Engineer: What surface does this nanobody cover on its target, a PadR family transcriptional regulator from Flavobacteriia?

Target: MDLKENEKKELDKLKIGQLVRSMMTIILERDLISEIEIQNLLKKDYSKFNFNVIFPILKKVDKKIPLKDNLLINGNPRYYAKPIENRKTEYLLTNEWKEYNREDFMNWLKRKVSDL

Starting nanobody: EVQLVESGGRLVRTGGSLRLSCAASGYTSSNYVVGWFRQAPGKEREVVAAIKSSNGITWYADSVKGRFTISRDNAKNTVYLQMNSLKPEDTAVYYCARKPWERDGNFPPGSFDYWGQGTQVTVSS

Computed backbone of the complex, before any changes:
């Protein structure tokens, strides 16, 4: 994904949580990353190494249980409540964002442009 | 230019332990990833562990999780691989390698710019 200069200025104004939610919504809904990369984002070890978060960046919605329960890890909400659709699958996005995660997220975003 | 030198490979018995070292020279403290790879005869190189220079976060292949530990001594510019509970299938030449942090979120060998010469680890029954 190639960002124009005015888009970069708007992104710099967002808090990290708003930035990640906005960008991941665009990326998933517009199918801008590969299925392989989506599978990577489901993995705890990949997410920890690349983003410095504890839990996977993405989680598939399990339609067999209530959505509110999908948000929980060990009884604590670790995912934003609004699912994001990619193709025919709904995903939840981690809510673990702190400003110290910003550099790692931006580096991952830049790699997605060079991979495309 | 970065030069990497592995050491510590030797023959050990099944269940034994071994620590490998990867000494680096000529590099800066910029963001990079150090990976340990291994290659058994007739097989492709595979990543076993990685560490991010900036914050020390680690990654492990499933085959070595809980048995291997990667660590870094910044004062010595050295990365270690502590290998415990060794199995015959861990027998391989072990390589350390280094890449820029920005170049790939995974560890394909082709994403690494600098490689050591390798150190042989042999695990006997």
């Amino acid at each position: 994904m190639d960002l124009k200069e005015n888009e970069k200025k708007e992104l710099d104004k967002l808090k990290i949580g708003q930035l990640v939610r906005s960008m991941m919504t665009i990326i998933l809904e517009r199918d801008l990353i590969s299925e392989i990369e989506i599978q990577n984002l489901l993995k705890k070890d990949y997410s920890k190494f690349n983003f410095n978060v504890i839990f996977p960046i993405l989680k598939k919605v399990d339609k067999k249980i209530p959505l509110k329960d999908n948000l929980l890890i060990n009884g604590n909400p670790r995912y934003y409540a609004k699912p994001i659709e990619n193709r025919k699958t709904e995903y939840l996005l981690t809510n673990e964002w702190k400003e110290y995660n910003r550099e790692d997220f931006m580096n991952w975003l830049k790699r997605k442009v060079s991979d495309l | 230019e970065v030069q990497l030198v592995e050491s510590g490979g030797r023959l050990v018995r099944t269940g034994g332990s071994l620590r490998l070292s990867c000494a680096a020279s000529g590099y800066t403290s910029s963001n990079y990833v150090v990976g340990w790879f291994r290659q058994a005869p007739g097989k492709e190189r595979e990543v076993v562990a990685a560490i991010k220079s900036s914050n020390g976060i680690t990654w492990y292949a499933d085959s070595v999780k809980g048995r291997f530990t990667i660590s870094r001594d910044n004062a010595k510019n050295t990365v270690y691989l502590q290998m415990n509970s060794l199995k015959p299938e861990d027998t391989a030449v072990y390589y350390c390698a280094r890449k820029p942090w920005e170049r790939d979120g995974n560890f394909p060998p082709g994403s690494f710019d600098y490689w050591g010469q390798g150190t042989q680890v042999t695990v006997s029954s």

Analyst: Mainly a helix carrying the target's Asp45, Tyr46, Lys48, Phe49 and Asn50. Numbering is sequential along each chain, without an antibody scheme. All structures and outcomes here are computed, not measured.

Engineer: The binder's Trp101 rests on target Phe49 and Asn50, and its Asn106 on target Tyr46. Would W101Y+N106Y bind weaker or stronger?

Analyst: Much weaker, the prediction says. No reliable pose emerges, so neither substitution can be singled out.

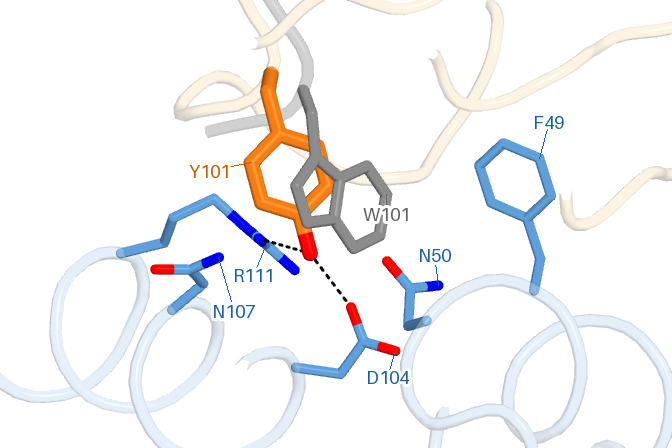
W101Y is shown with the old side chain gray, the new orange, and target Phe49, Asn50, Asp104, Asn107 and Arg111 blue. In every panel, a dashed line is a polar contact in that particular model; the discussion ignores those that don't recur across predictions.

Engineer: Binder Trp59 lies against target Asp45 and Phe49, while binder Arg103 grazes target Arg111. Could W59Y+R103S cost some grip?

Analyst: Yes, the predicted grip loosens sharply, leaving the placement uncertain. Tyrosine may cover too little of the helix.

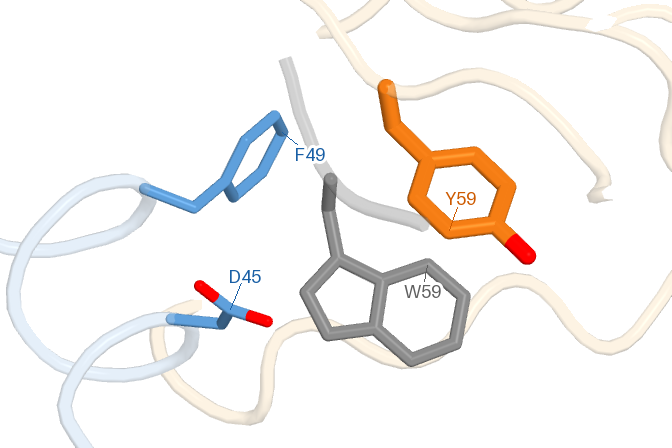
W59Y is shown beside target Asp45 and Phe49.

Engineer: Binder Ser54 and Pro109 make no lasting contact. Would S54K+P109A make the binder better?

Analyst: Probably not; it looks unchanged. Lys54 gains a salt bridge to target Glu103, and binder Trp101 meets target Asn107. The bridge may only repay the cost of shedding water.

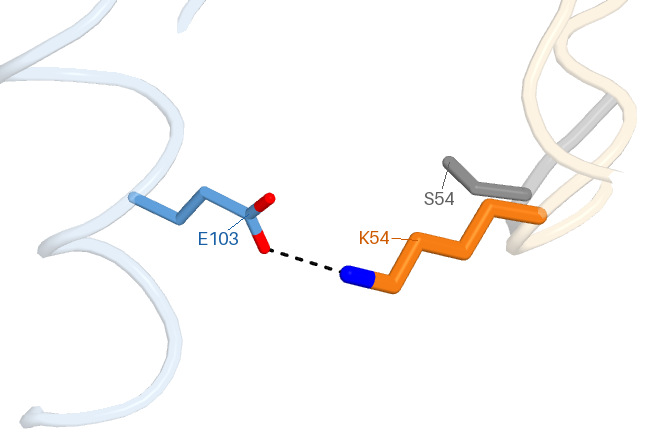
S54K is shown with target Glu103.

Engineer: Binder Asn55 brushes target Asn52 and Asp104, and binder Phe107 presses on target Phe49. Is N55T+F107I weaker or stronger?

Analyst: Far weaker in the prediction, with no dependable pose. Isoleucine's branching near the backbone may fit poorly, though Thr55 could also be responsible.

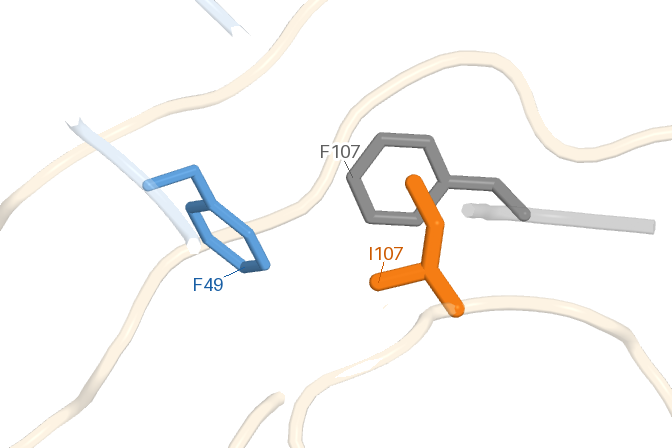
F107I is shown against target Phe49.

Engineer: Binder Lys52 lies on target Phe49, hydrogen-bonds to its backbone and forms a salt bridge with target Asp104. Could K52R+F107L, which also replaces that Phe107 ring, loosen the grip?

Analyst: No, the modelled grip tightens, and this candidate becomes the current lead. Both new residues keep the old contacts, while binder Asn106 leaves target Tyr46 to hydrogen-bond with target Asn40. Arginine's broad charged group may serve backbone and carboxylate together better, but its effect is not isolated.

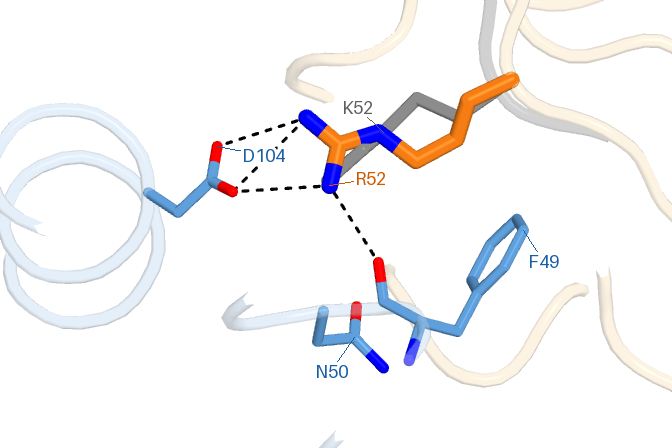
K52R is shown with target Phe49, Asn50 and Asp104.

Engineer: Would W101Y+N106S improve the current lead? It replaces the tryptophan on target Phe49 and Asn50, and the asparagine bonded to target Asn40.

Analyst: Probably not; it looks far worse. Tyr101 hydrogen-bonds to the target's Asn50 backbone and Asp104 but gives up the packing, and Ser106 holds nothing steadily. Polar bonds may be poor compensation for tryptophan's broad face.

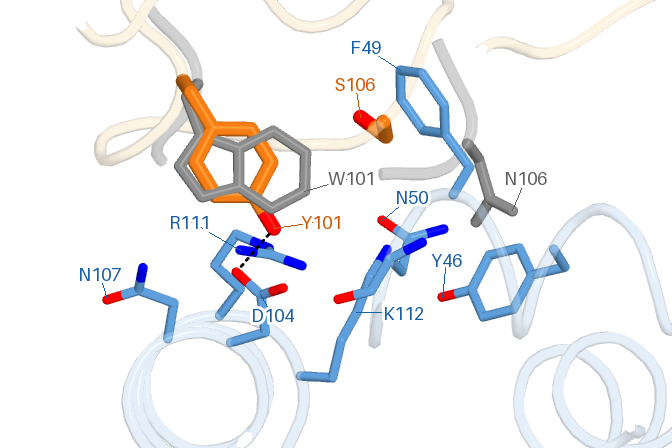
W101Y+N106S is shown near target Tyr46, Phe49, Asn50 and Asp104.

Engineer: Binder Arg52 holds target Phe49 and Asp104, and binder Thr58 skims target Lys48 and Phe49. Would R52K+T58H bind weaker or stronger?

Analyst: Much weaker, by prediction, with no trustworthy pose. Lysine allows a pose in the starting design, so the bulkier His58, or lysine combined with Leu107, may be the trouble.

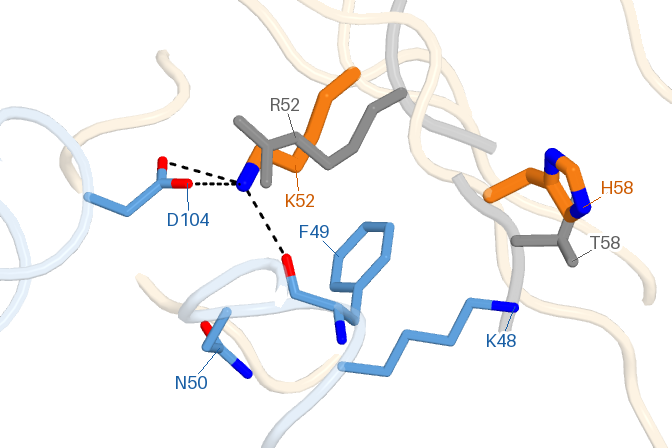
R52K+T58H is shown with target Lys48, Phe49, Asn50 and Asp104.

Engineer: Binder Glu102 just reaches target Arg111, and binder Asn106 bonds to target Asn40. Could E102D+N106K cost grip?

Analyst: Yes, a large loss is expected. The placement is too uncertain for contacts to explain it.

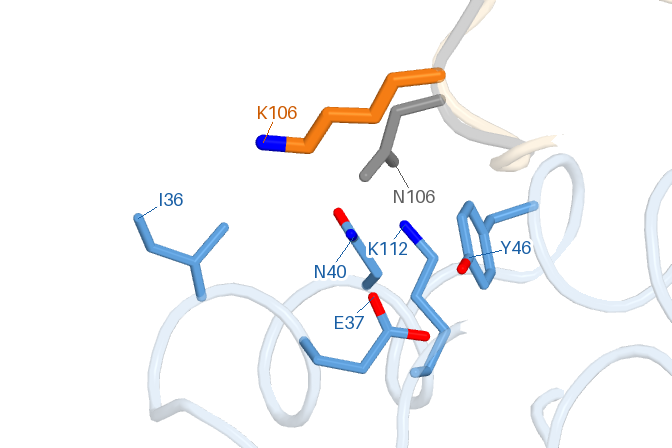
N106K is shown among target Ile36, Glu37, Asn40, Tyr46 and Lys112.

Engineer: Binder Leu107 sits on target Phe49, while binder Pro109 has no steady partner. Would L107F+P109A make it better?

Analyst: Probably, yes, and both substitutions join Arg52 in the current lead. Phe107 packs against target Phe49, and binder Asn106 returns from target Asn40 to Tyr46. Ring against ring plausibly fits better, although Ala109 may help by changing the loop.

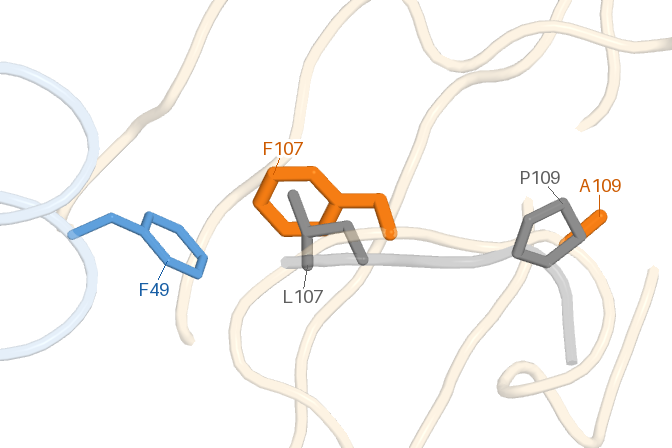
L107F+P109A is shown with target Phe49.

Engineer: Neither Ser54 nor Phe112 of the binder steadily touches the target. Is S54K+F112Y weaker or stronger?

Analyst: Probably neither; predicted binding is roughly equal, so the lead stays. Lys54 again pairs with target Glu103, and Tyr112 stays clear. The binder's own Asp104 meets target Arg111 and forms a salt bridge with target Lys112, while the hydrogen bond to target Asn50 passes from binder Gly105 to Asn106. Extra contacts need not bring a gain.

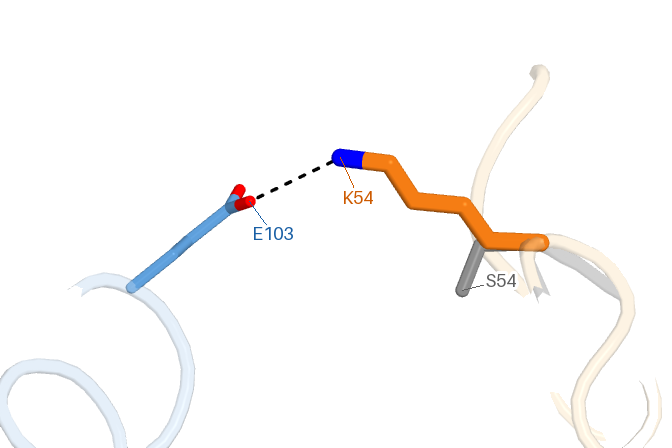
S54K is shown beside target Glu103.

Engineer: Binder Pro108, like Phe112, lacks a lasting contact. Could P108Q+F112Y loosen the grip?

Analyst: No, the computed grip tightens, making this the current lead. Neither new residue steadily touches the target. Binder Asp104 settles against target Arg111 and Lys112, pairing charges with the latter, while binder Gly105 and Asn106 release target Asn50 and Tyr46, respectively. Similar Asp104 contacts bring no gain in the previous candidate, so removing proline may help by relaxing CDR3.

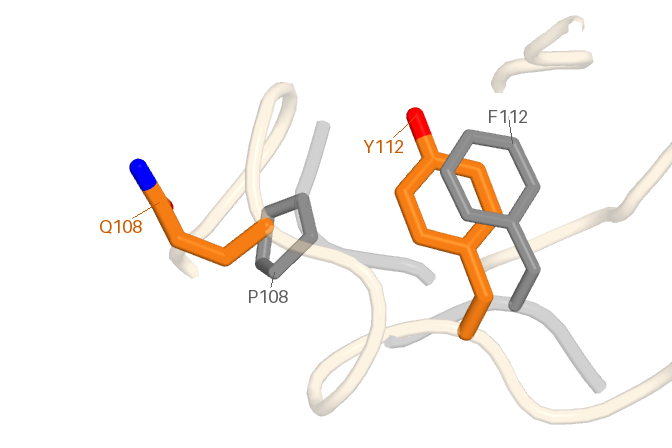
P108Q+F112Y is shown with no target residue close enough to draw.

Engineer: Binder Asn106 now touches target Phe49 and hydrogen-bonds to Asn50, and binder Phe107 spans target Tyr46 and Phe49. Would N106S+F107L be an improvement?

Analyst: Probably not; it looks much worse. Ser106 loses its hold, Leu107 keeps only target Phe49, and binder Asp104 leaves target Arg111 and Lys112. The smaller pair seems to support the loop less well.

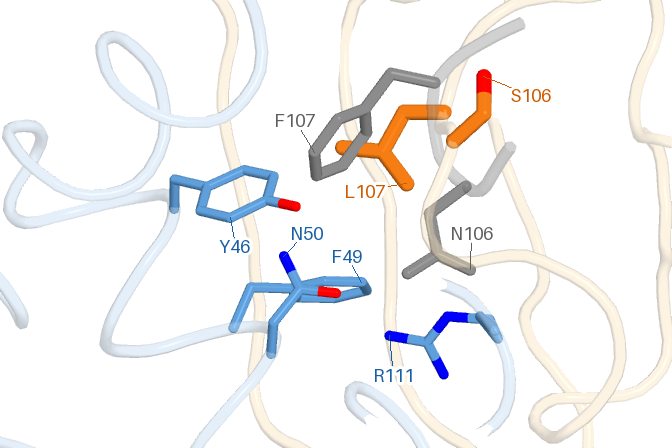
N106S+F107L is shown with target Tyr46, Phe49, Asn50 and Arg111.

Engineer: Binder Val33 and Arg52 both flank target Phe49, the arginine also bonding to its backbone and to target Asp104. Would V33L+R52L bind weaker or stronger?

Analyst: Far weaker is the expectation, with no settled pose. Leu52 cannot make those polar bonds, and Leu33 may crowd the ring.

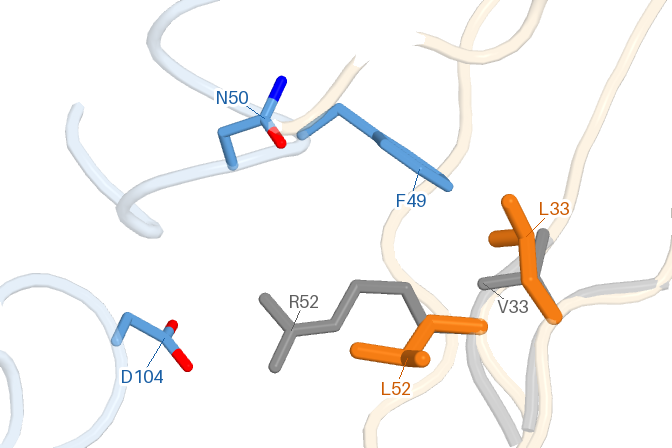
V33L+R52L is laid onto the earlier design's pose, beside target Phe49, Asn50 and Asp104.

Engineer: Binder Ile57 covers target Lys48, Phe49 and Asn52. Could R52S+I57N, replacing it along with that same arginine, cost grip?

Analyst: Yes, the predicted grip slackens greatly, and the pose is unresolved. Serine is probably too short to reach target Asp104, and asparagine removes a nonpolar surface.

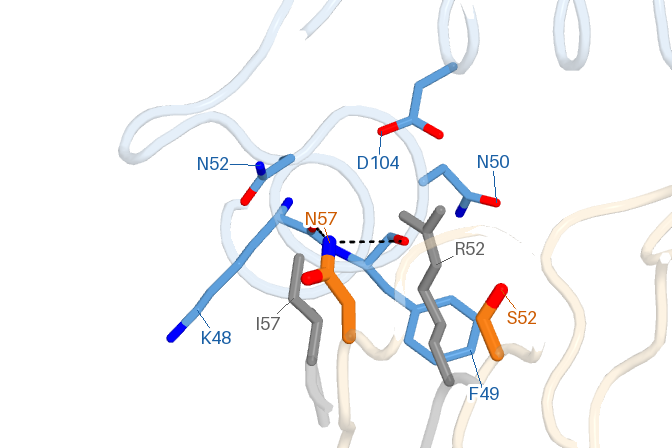
R52S+I57N is shown with target Lys48, Phe49, Asn52 and Asp104.

Engineer: Would V33F+W59K make the binder better? Both old residues contact target Phe49, and the tryptophan also meets target Asp45.

Analyst: Probably not; it looks far worse, without a credible placement. Lysine could in principle pair with Asp45, but lost aromatic packing or crowding by Phe33 may outweigh that.

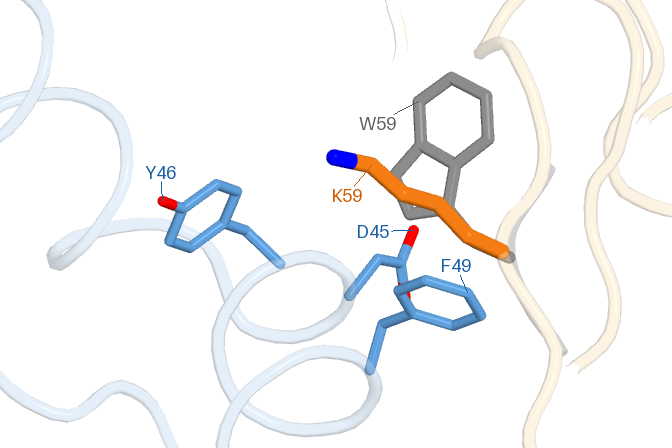
W59K is laid onto the earlier design's pose, near target Asp45, Tyr46 and Phe49.

Engineer: W59G+R103K removes that ring from target Asp45 and Phe49 and changes the arginine grazing target Arg111. Weaker or stronger?

Analyst: Weaker, as modelled. Gly59 hardly reaches target Phe49, Lys103 still grazes target Arg111, and binder Phe107 loses target Tyr46. Every candidate replacing Trp59 suffers, suggesting its large ring matters. The contacts do not explain why this one suffers less.

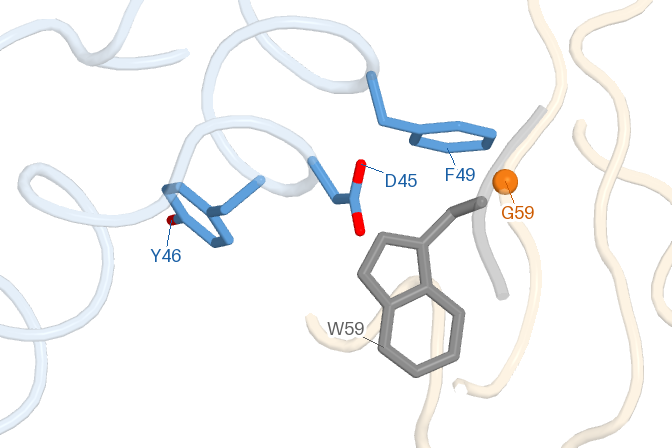
W59G is shown with target Asp45, Tyr46 and Phe49.

Engineer: Binder Ala50 sits against target Phe49, which binder Ile51 only brushes. Could A50F+I51L loosen the grip?

Analyst: Yes, severely in the prediction, and no convincing pose remains. There is probably no room for a ring where alanine's methyl fits.

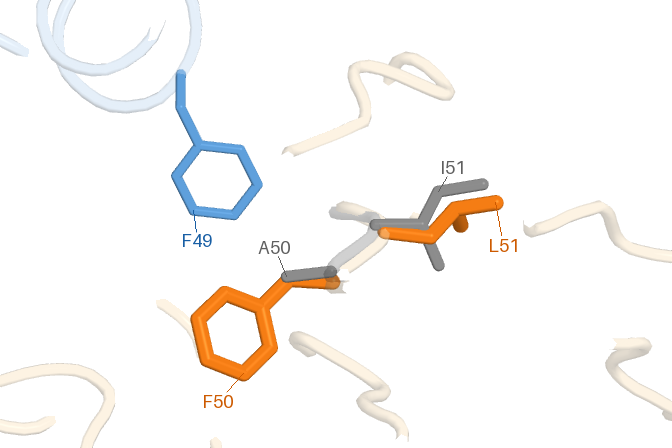
A50F+I51L is shown beside target Phe49.

Engineer: Would A50G+I51Y, at those same two positions by target Phe49, make it better?

Analyst: Probably not; it looks much worse. Both new residues merely skim Phe49, and binder Val33 loses its packing there. Glycine may leave a gap, or Tyr51 may distort the strand.

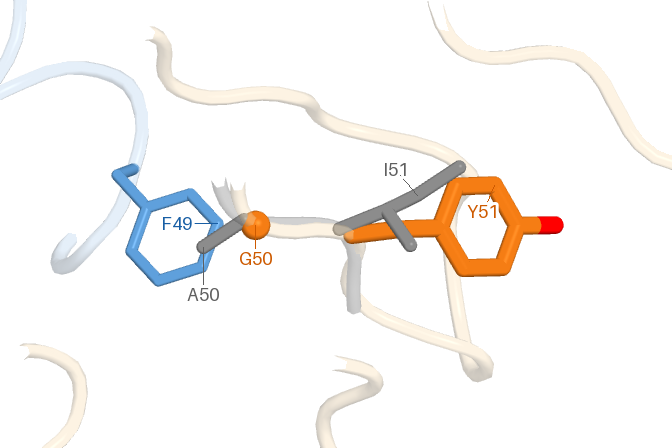
A50G+I51Y is shown with target Phe49.

Engineer: Which design comes out best overall?

Analyst: The one carrying K52R+P108Q+P109A+F112Y, with Phe107 restored. It is predicted to be far better than the start, and its interface is modelled with confidence.

Its sequence: EVQLVESGGRLVRTGGSLRLSCAASGYTSSNYVVGWFRQAPGKEREVVAAIRSSNGITWYADSVKGRFTISRDNAKNTVYLQMNSLKPEDTAVYYCARKPWERDGNFQAGSYDYWGQGTQVTVSS

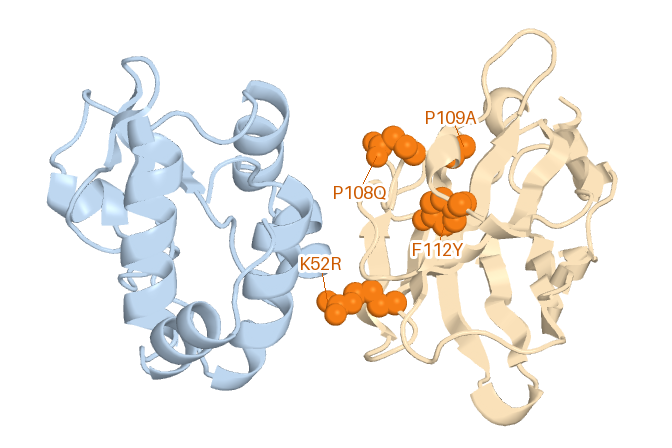
The whole complex is shown with the target pale blue, the binder pale orange and side chains that differ from the start as orange spheres.

Engineer: So what does this target want from a binder?

Analyst: The predictions favor a close-fitting pocket around target Phe49: small Val33 and Ala50, nonpolar Ile57, and aromatic Trp59, Trp101 and Phe107. Around it they favor polar links from binder Arg52 to the target's Phe49 backbone and Asp104, binder Asn106 to target Asn50, binder Lys65 to target Asp45, and binder Asp104 to target Lys112. The preferred CDR3 lacks prolines at 108 and 109.

Because substitutions come in pairs, individual roles remain inferences. Still, the predictions show no gain from reaching for target Glu103, and they argue against overfilling or hollowing the pocket, shrinking its tryptophans, replacing Asn106, or removing the long, positively charged side chain at binder position 52.